# Minibinder edits against the Ner winged helix-turn-helix DNA-binding domain-containing protein

Target sequence: MDRANCPGWTVTEIKAALESEGWSCRQLSFSRGYASNAVQTALHRPYPLVEKIIAEVIGVSAFEIWPERYGKDGKPNRKAGRRSNKRSV

Starting binder: SRRLLRELRRLLRIRRRVIDEGADPDVFYDAMGRFVDNNEDSDDPDVAEVMRAYMDFIKTDDWDLEYRRIRRTYRRVA

Every structure and binding outcome described here comes from computational prediction, not from measurement.

## Binder helices 2 and 3

The first step puts lysine in place of Arg34, a residue of binder helix 2 that only grazes target Ala35. Predicted binding is reduced, and the starting design remains the current lead. The variant cannot be placed on the target with confidence. Since the charge is conserved and the original contact is marginal, the contacts do not explain the loss.

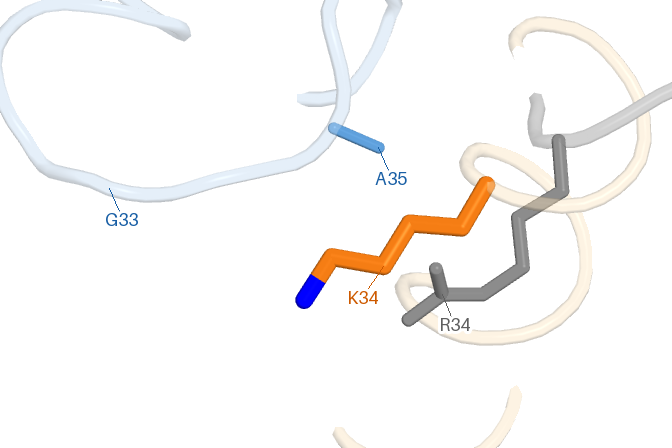
Lysine in place of binder Arg34 near target Gly33 and Ala35, with the old side chain in gray, the new one in orange and target residues in blue. In every panel, a dashed line is a polar contact in that particular model; the description keeps to bonds found in a majority of the models.

Aspartate in place of Ile58 alters a side chain in binder helix 3 that rests against target Thr41, His44 and Arg45. The edit is a predicted loss for binding and is dropped. No reliable binding arrangement emerges. A short, charged side chain probably cannot supply the nonpolar surface this patch needs, even with an arginine nearby.

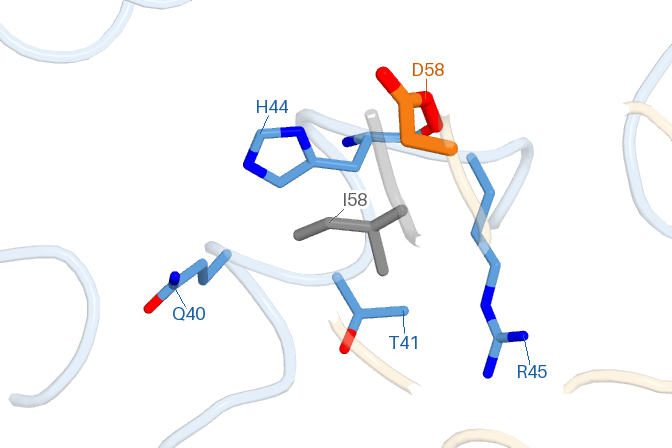
Aspartate in place of binder Ile58, with target Gln40, Thr41, His44 and Arg45.

The next step tries leucine in place of Ile58, facing the same target residues. According to the prediction, this variant binds far better than the current lead, and it takes over that role. Leu58 still lies against target Thr41, His44 and Arg45, but the binder shifts on the target. Leucine has the same size as isoleucine and branches farther from the backbone, which may let the helix settle more comfortably against the patch.

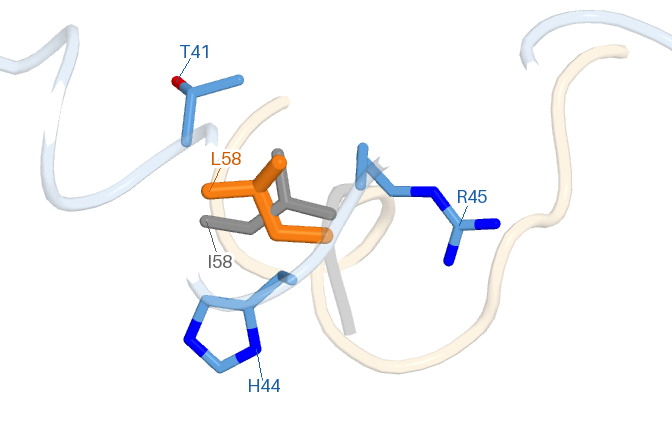
Leucine in place of binder Ile58, with the old binder laid onto the new pose and target Thr41, His44 and Arg45 drawn.

One helical turn away, binder Tyr54 forms a hydrogen bond with target Thr41. It would seem that histidine in place of Tyr54 leaves predicted affinity much lower, so tyrosine stays. The variant's position on the target is uncertain. Histidine can also form hydrogen bonds, but it is shorter and may not reach the threonine from this point on the helix.

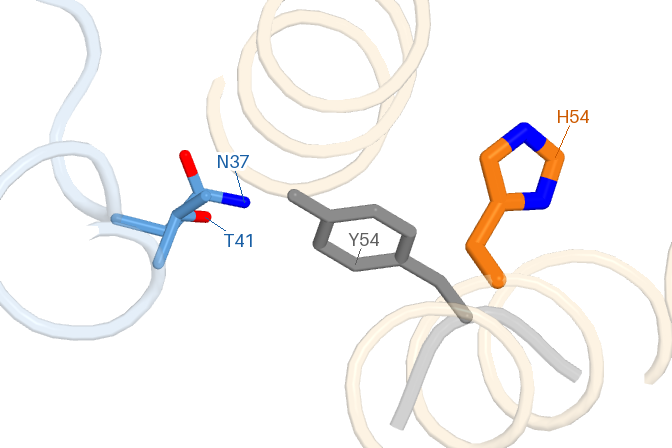
Histidine in place of binder Tyr54, with the variant laid onto the earlier design's pose and target Asn37 and Thr41 drawn.

## Binder helix 1 and position 58

Leucine in place of Arg15 changes a residue in binder helix 1 that has no persistent contact with the target. Carrying this edit, the binder forms a stronger modelled interaction than the current lead, and the edit is kept alongside Leu58. Leu15 makes no lasting contact either. Elsewhere, binder Pro25 loses its packing against target Ala80, and binder Leu58 its packing against target Arg45. These changes do not account for the gain, though removing a positive charge might help against an arginine-rich target.

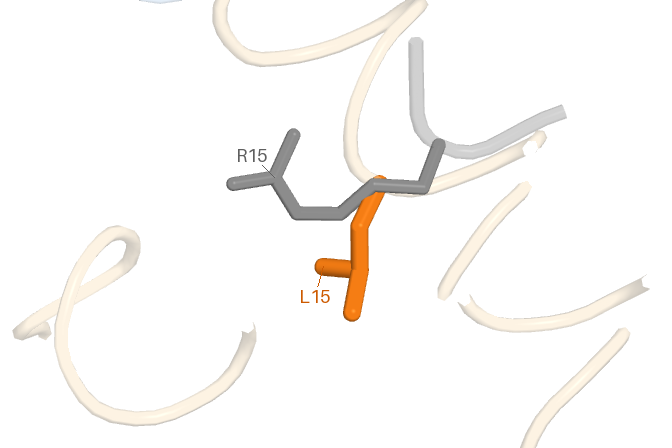
Leucine in place of binder Arg15, with no target residue close enough to be drawn.

Binder Leu58 now sits against target Thr41 and His44, while its backbone forms a hydrogen bond with target Arg45. Tyrosine in place of Leu58 yields a much looser binder in the prediction and is not adopted. Tyr58 preserves those contacts and adds a hydrogen bond to target Thr41. The added bond evidently does not ensure a better fit, perhaps because the ring is too bulky or rigid for the site.

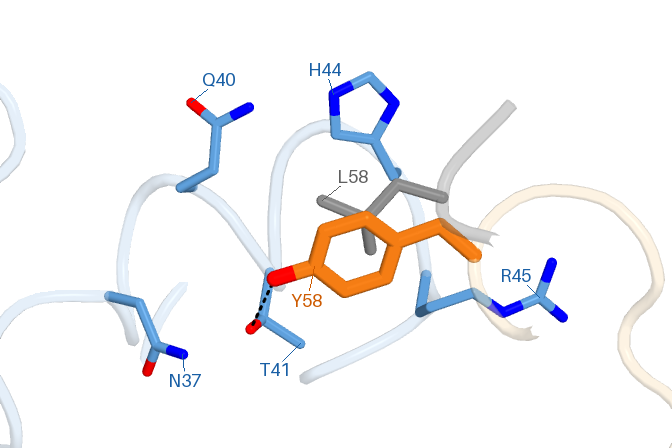
Tyrosine in place of binder Leu58, with target Asn37, Gln40, Thr41, His44 and Arg45.

Histidine in place of Leu58 presents a smaller ring to the same target patch of Thr41, His44 and Arg45. Computed binding is sharply reduced, and the current lead keeps its leucine. The prediction gives no dependable placement for this variant. A flat, polar ring is probably a poor substitute for leucine's branched hydrocarbon surface.

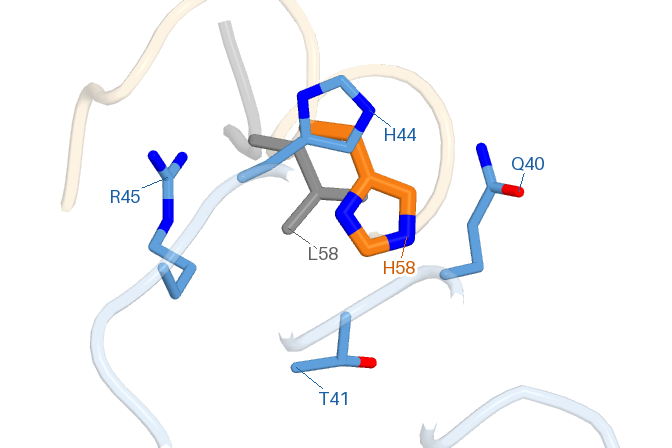
Histidine in place of binder Leu58, with target Gln40, Thr41, His44 and Arg45.

## Contacts around target Arg26 and Thr41

Glu40, in a binder loop, forms a salt bridge with target Arg26. Aspartate in place of Glu40 is a loss for predicted binding and is set aside. Asp40 makes only glancing contact with the arginine. It has the same charge but is one methylene group shorter, which suggests that the salt bridge depends on glutamate's reach.

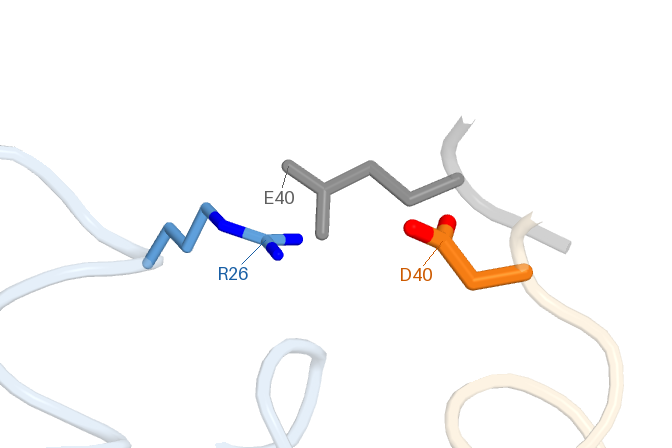
Aspartate in place of binder Glu40, with target Arg26.

Threonine in place of Tyr54 exchanges the binder's hydrogen-bond partner for target Thr41 for a much smaller hydroxyl-bearing residue. The variant is predicted to bind far worse than the current lead, which stands. Thr54 has no consistent contact with the target. Binder Leu58 also loses its packing against target Thr41, while binder Pro25 regains contact with target Ala80. Taken with the histidine result, this suggests that position 54 needs tyrosine's length as well as a polar group.

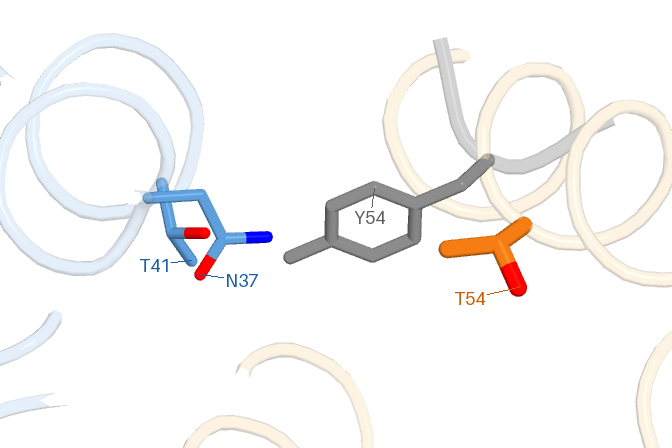
Threonine in place of binder Tyr54, with target Asn37 and Thr41.

Glutamine in place of Glu40 keeps the length of the side chain that pairs with target Arg26 but removes its charge. Predicted affinity appears lower, and glutamate is retained. Like aspartate, Gln40 only brushes the arginine. Together these variants imply that both length and negative charge matter here.

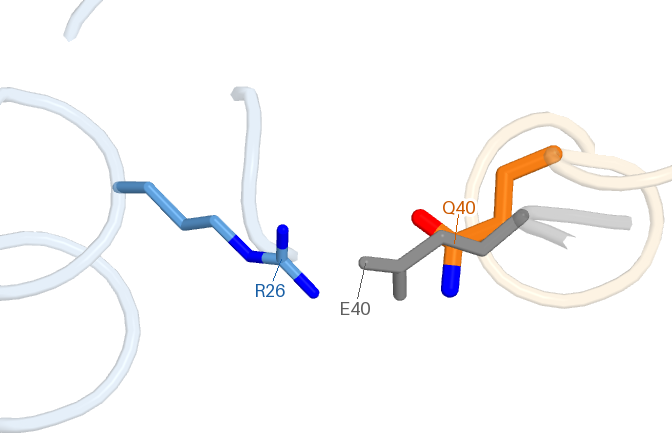
Glutamine in place of binder Glu40, with target Arg26.

Tyr29, in binder helix 2, lies against target Thr41, Arg45 and Tyr47. With methionine in place of Tyr29, the modelled interaction is much weaker than that of the current lead, and the edit is discarded. The variant has no well-defined position on the target. Methionine is hydrophobic, but its narrow, flexible chain probably cannot cover the surface that a broad aromatic ring spans.

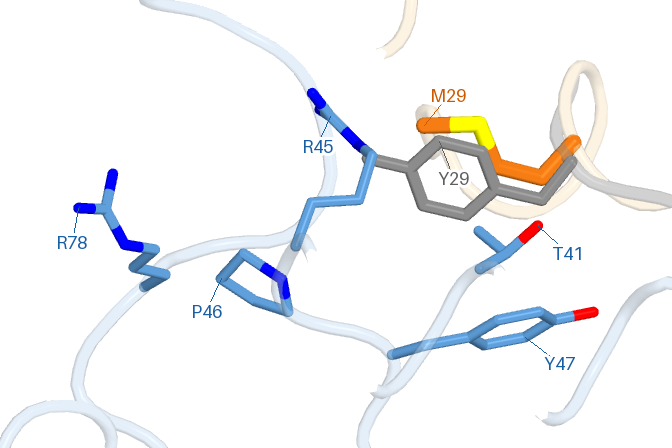
Methionine in place of binder Tyr29, with target Thr41, Arg45, Pro46, Tyr47 and Arg78.

Aspartate in place of Leu58 brings a negative charge to the residue that contacts target Thr41 and His44 and bonds to Arg45 through its backbone. Applied to this binder, it is expected to loosen binding greatly, so Leu58 stays. As with aspartate in the starting design, the complex cannot be modelled confidently. The repeat supports the inference that this site favors a nonpolar side chain.

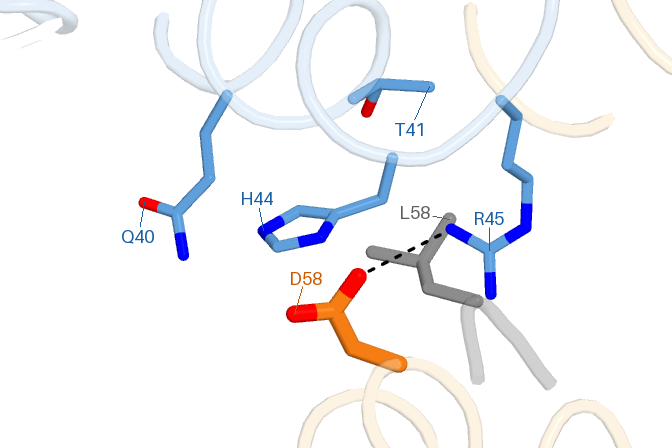
Aspartate in place of binder Leu58, with target Gln40, Thr41, His44 and Arg45.

## The periphery and contacts with target Arg45

Glycine in place of Ala23 removes a methyl group from a binder loop residue that lightly touches target Gly81. Predicted binding improves, and the variant becomes the current lead, with Gly23 joining Leu15 and Leu58. Gly23 has no steady contact of its own. Binder Tyr29 no longer rests on target Arg45, nor binder Asp37 on target Ala35. The contacts leave the gain unexplained, although glycine's backbone freedom might ease the loop leading into binder Asp24 and Asp26, the salt-bridge partners of target Arg78.

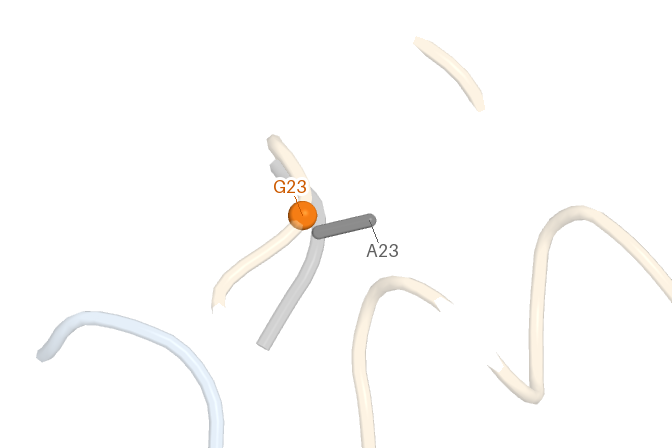
Glycine in place of binder Ala23, with no target residue close enough to be drawn.

Val18, in binder helix 1, skims target Gly81 and Arg82. Isoleucine in place of Val18 is roughly binding-neutral in the prediction and is not carried forward. Ile18 just reaches target Gly81, and the packing of binder Tyr29 against target Arg45 and of binder Asp37 against target Ala35 returns. An extra carbon at the edge of the interface probably buries too little surface to matter.

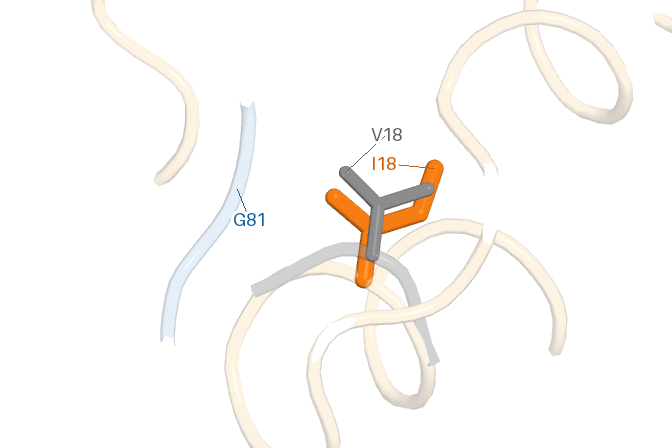
Isoleucine in place of binder Val18, with target Gly81.

Aspartate in place of Lys59 reverses the charge of a residue in binder helix 3 that is in marginal contact with target Arg45. According to the prediction, the variant binds worse than the current lead, so lysine remains. Asp59 is likewise only in marginal contact and forms no salt bridge. The contacts give no clear cause, but aspartate is less favorable in helices than lysine and may unsettle this segment.

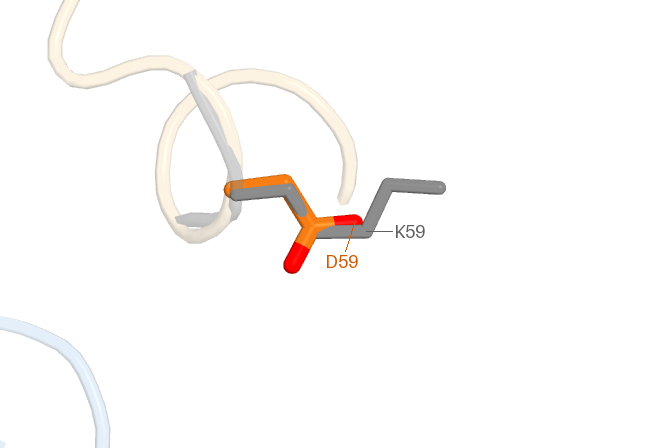
Aspartate in place of binder Lys59, with no target residue close enough to be drawn.

Asp61, in the following binder loop, both lies against target Arg45 and forms a salt bridge with it. Glutamine in place of Asp61 seems to leave computed affinity far lower, and the current lead is unchanged. Gln61 keeps the packing and forms a hydrogen bond with the arginine, against which binder Tyr29 also settles again. A neutral hydrogen bond apparently cannot replace the charge pair, though glutamine's extra length may also contribute.

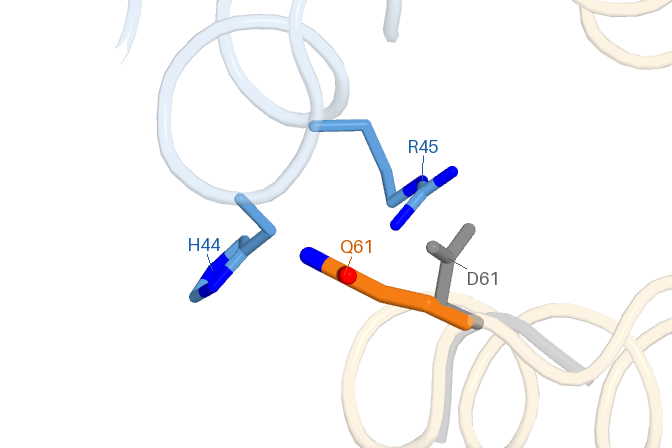
Glutamine in place of binder Asp61, with target His44 and Arg45.

In the current lead, the steady contact of binder Leu58 is its backbone hydrogen bond with target Arg45. Carrying phenylalanine in place of Leu58, the binder forms a far weaker predicted interaction, and the edit is rejected. Its placement on the target is unreliable. Phenylalanine is nonpolar, so hydrophobicity alone seems insufficient. Along with tyrosine and histidine, it points to a site that accommodates rings poorly.

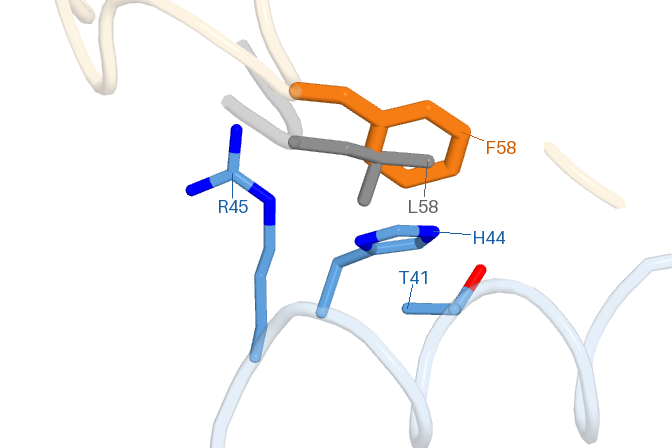
Phenylalanine in place of binder Leu58, with target Thr41, His44 and Arg45.

Alanine in place of Thr73 alters a residue in binder helix 4 that makes no sustained contact with the target. The edit yields a binder predicted to be about equivalent to the current lead, and it is not retained. Ala73 also stays clear of the target, while binder Tyr29 regains its packing against target Arg45. That contact comes and goes without tracking the outcomes, so it is probably not decisive.

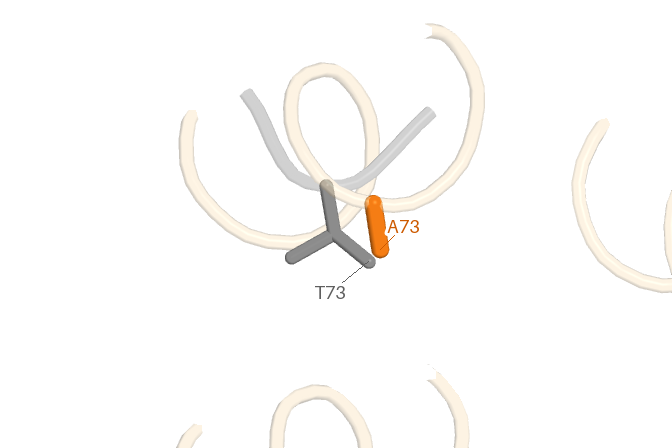
Alanine in place of binder Thr73, with no target residue close enough to be drawn.

## The final complex

The best design carries leucine in place of Arg15, glycine in place of Ala23 and leucine in place of Ile58. It is predicted to bind far better than the starting design, and its interface is modelled with confidence.

Final binder: SRRLLRELRRLLRILRRVIDEGGDPDVFYDAMGRFVDNNEDSDDPDVAEVMRAYMDFLKTDDWDLEYRRIRRTYRRVA

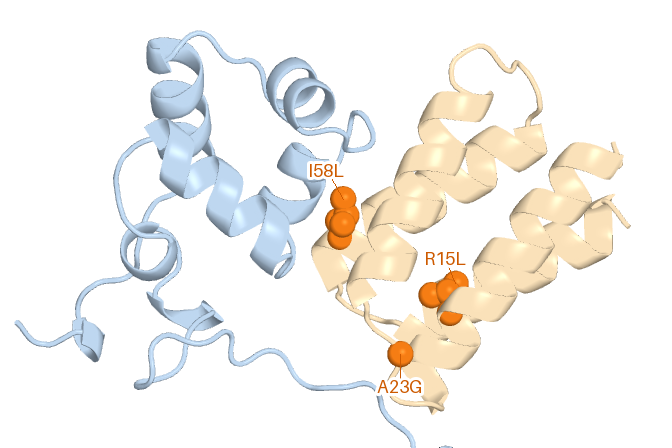
The whole final complex, with the target in pale blue, the binder in pale orange and the side chains that differ from the start as orange spheres.

## What the target wants from a binder

The predictions favor aromatic and aliphatic side chains around target Thr41, flanked by acidic residues that pair with the target's arginines. Binder Tyr29 covers target Thr41 and Tyr47, and binder Tyr54 reaches Thr41 with a hydrogen bond. Position 58, whose backbone bonds to target Arg45, does best with leucine, apparently for its shape as much as its nonpolar character.

Among the charge pairs, the predictions favor glutamate at binder position 40 for target Arg26 and aspartate at position 61 for target Arg45. The final model also pairs binder Asp24 and Asp26 with target Arg78, and binder Asp64 with target Arg82. Binder Pro25 rests against target Arg78, binder Asp26 lies against target Tyr47, and binder Asp37 forms hydrogen bonds with target Ser36. These residues are never edited, so their importance is untested. Outside the direct contacts, binder Leu15 and Gly23 are favored for reasons that remain uncertain.

The predictions disfavor rings or aspartate at binder position 58, shorter side chains at 54, methionine at 29, a shorter acid at 40, and neutral amides at 40 or 61. They also favor leaving binder Arg34 and Lys59 as they are. Negative charge appears useful where it can reach a target arginine and form a salt bridge, but proximity alone is not enough.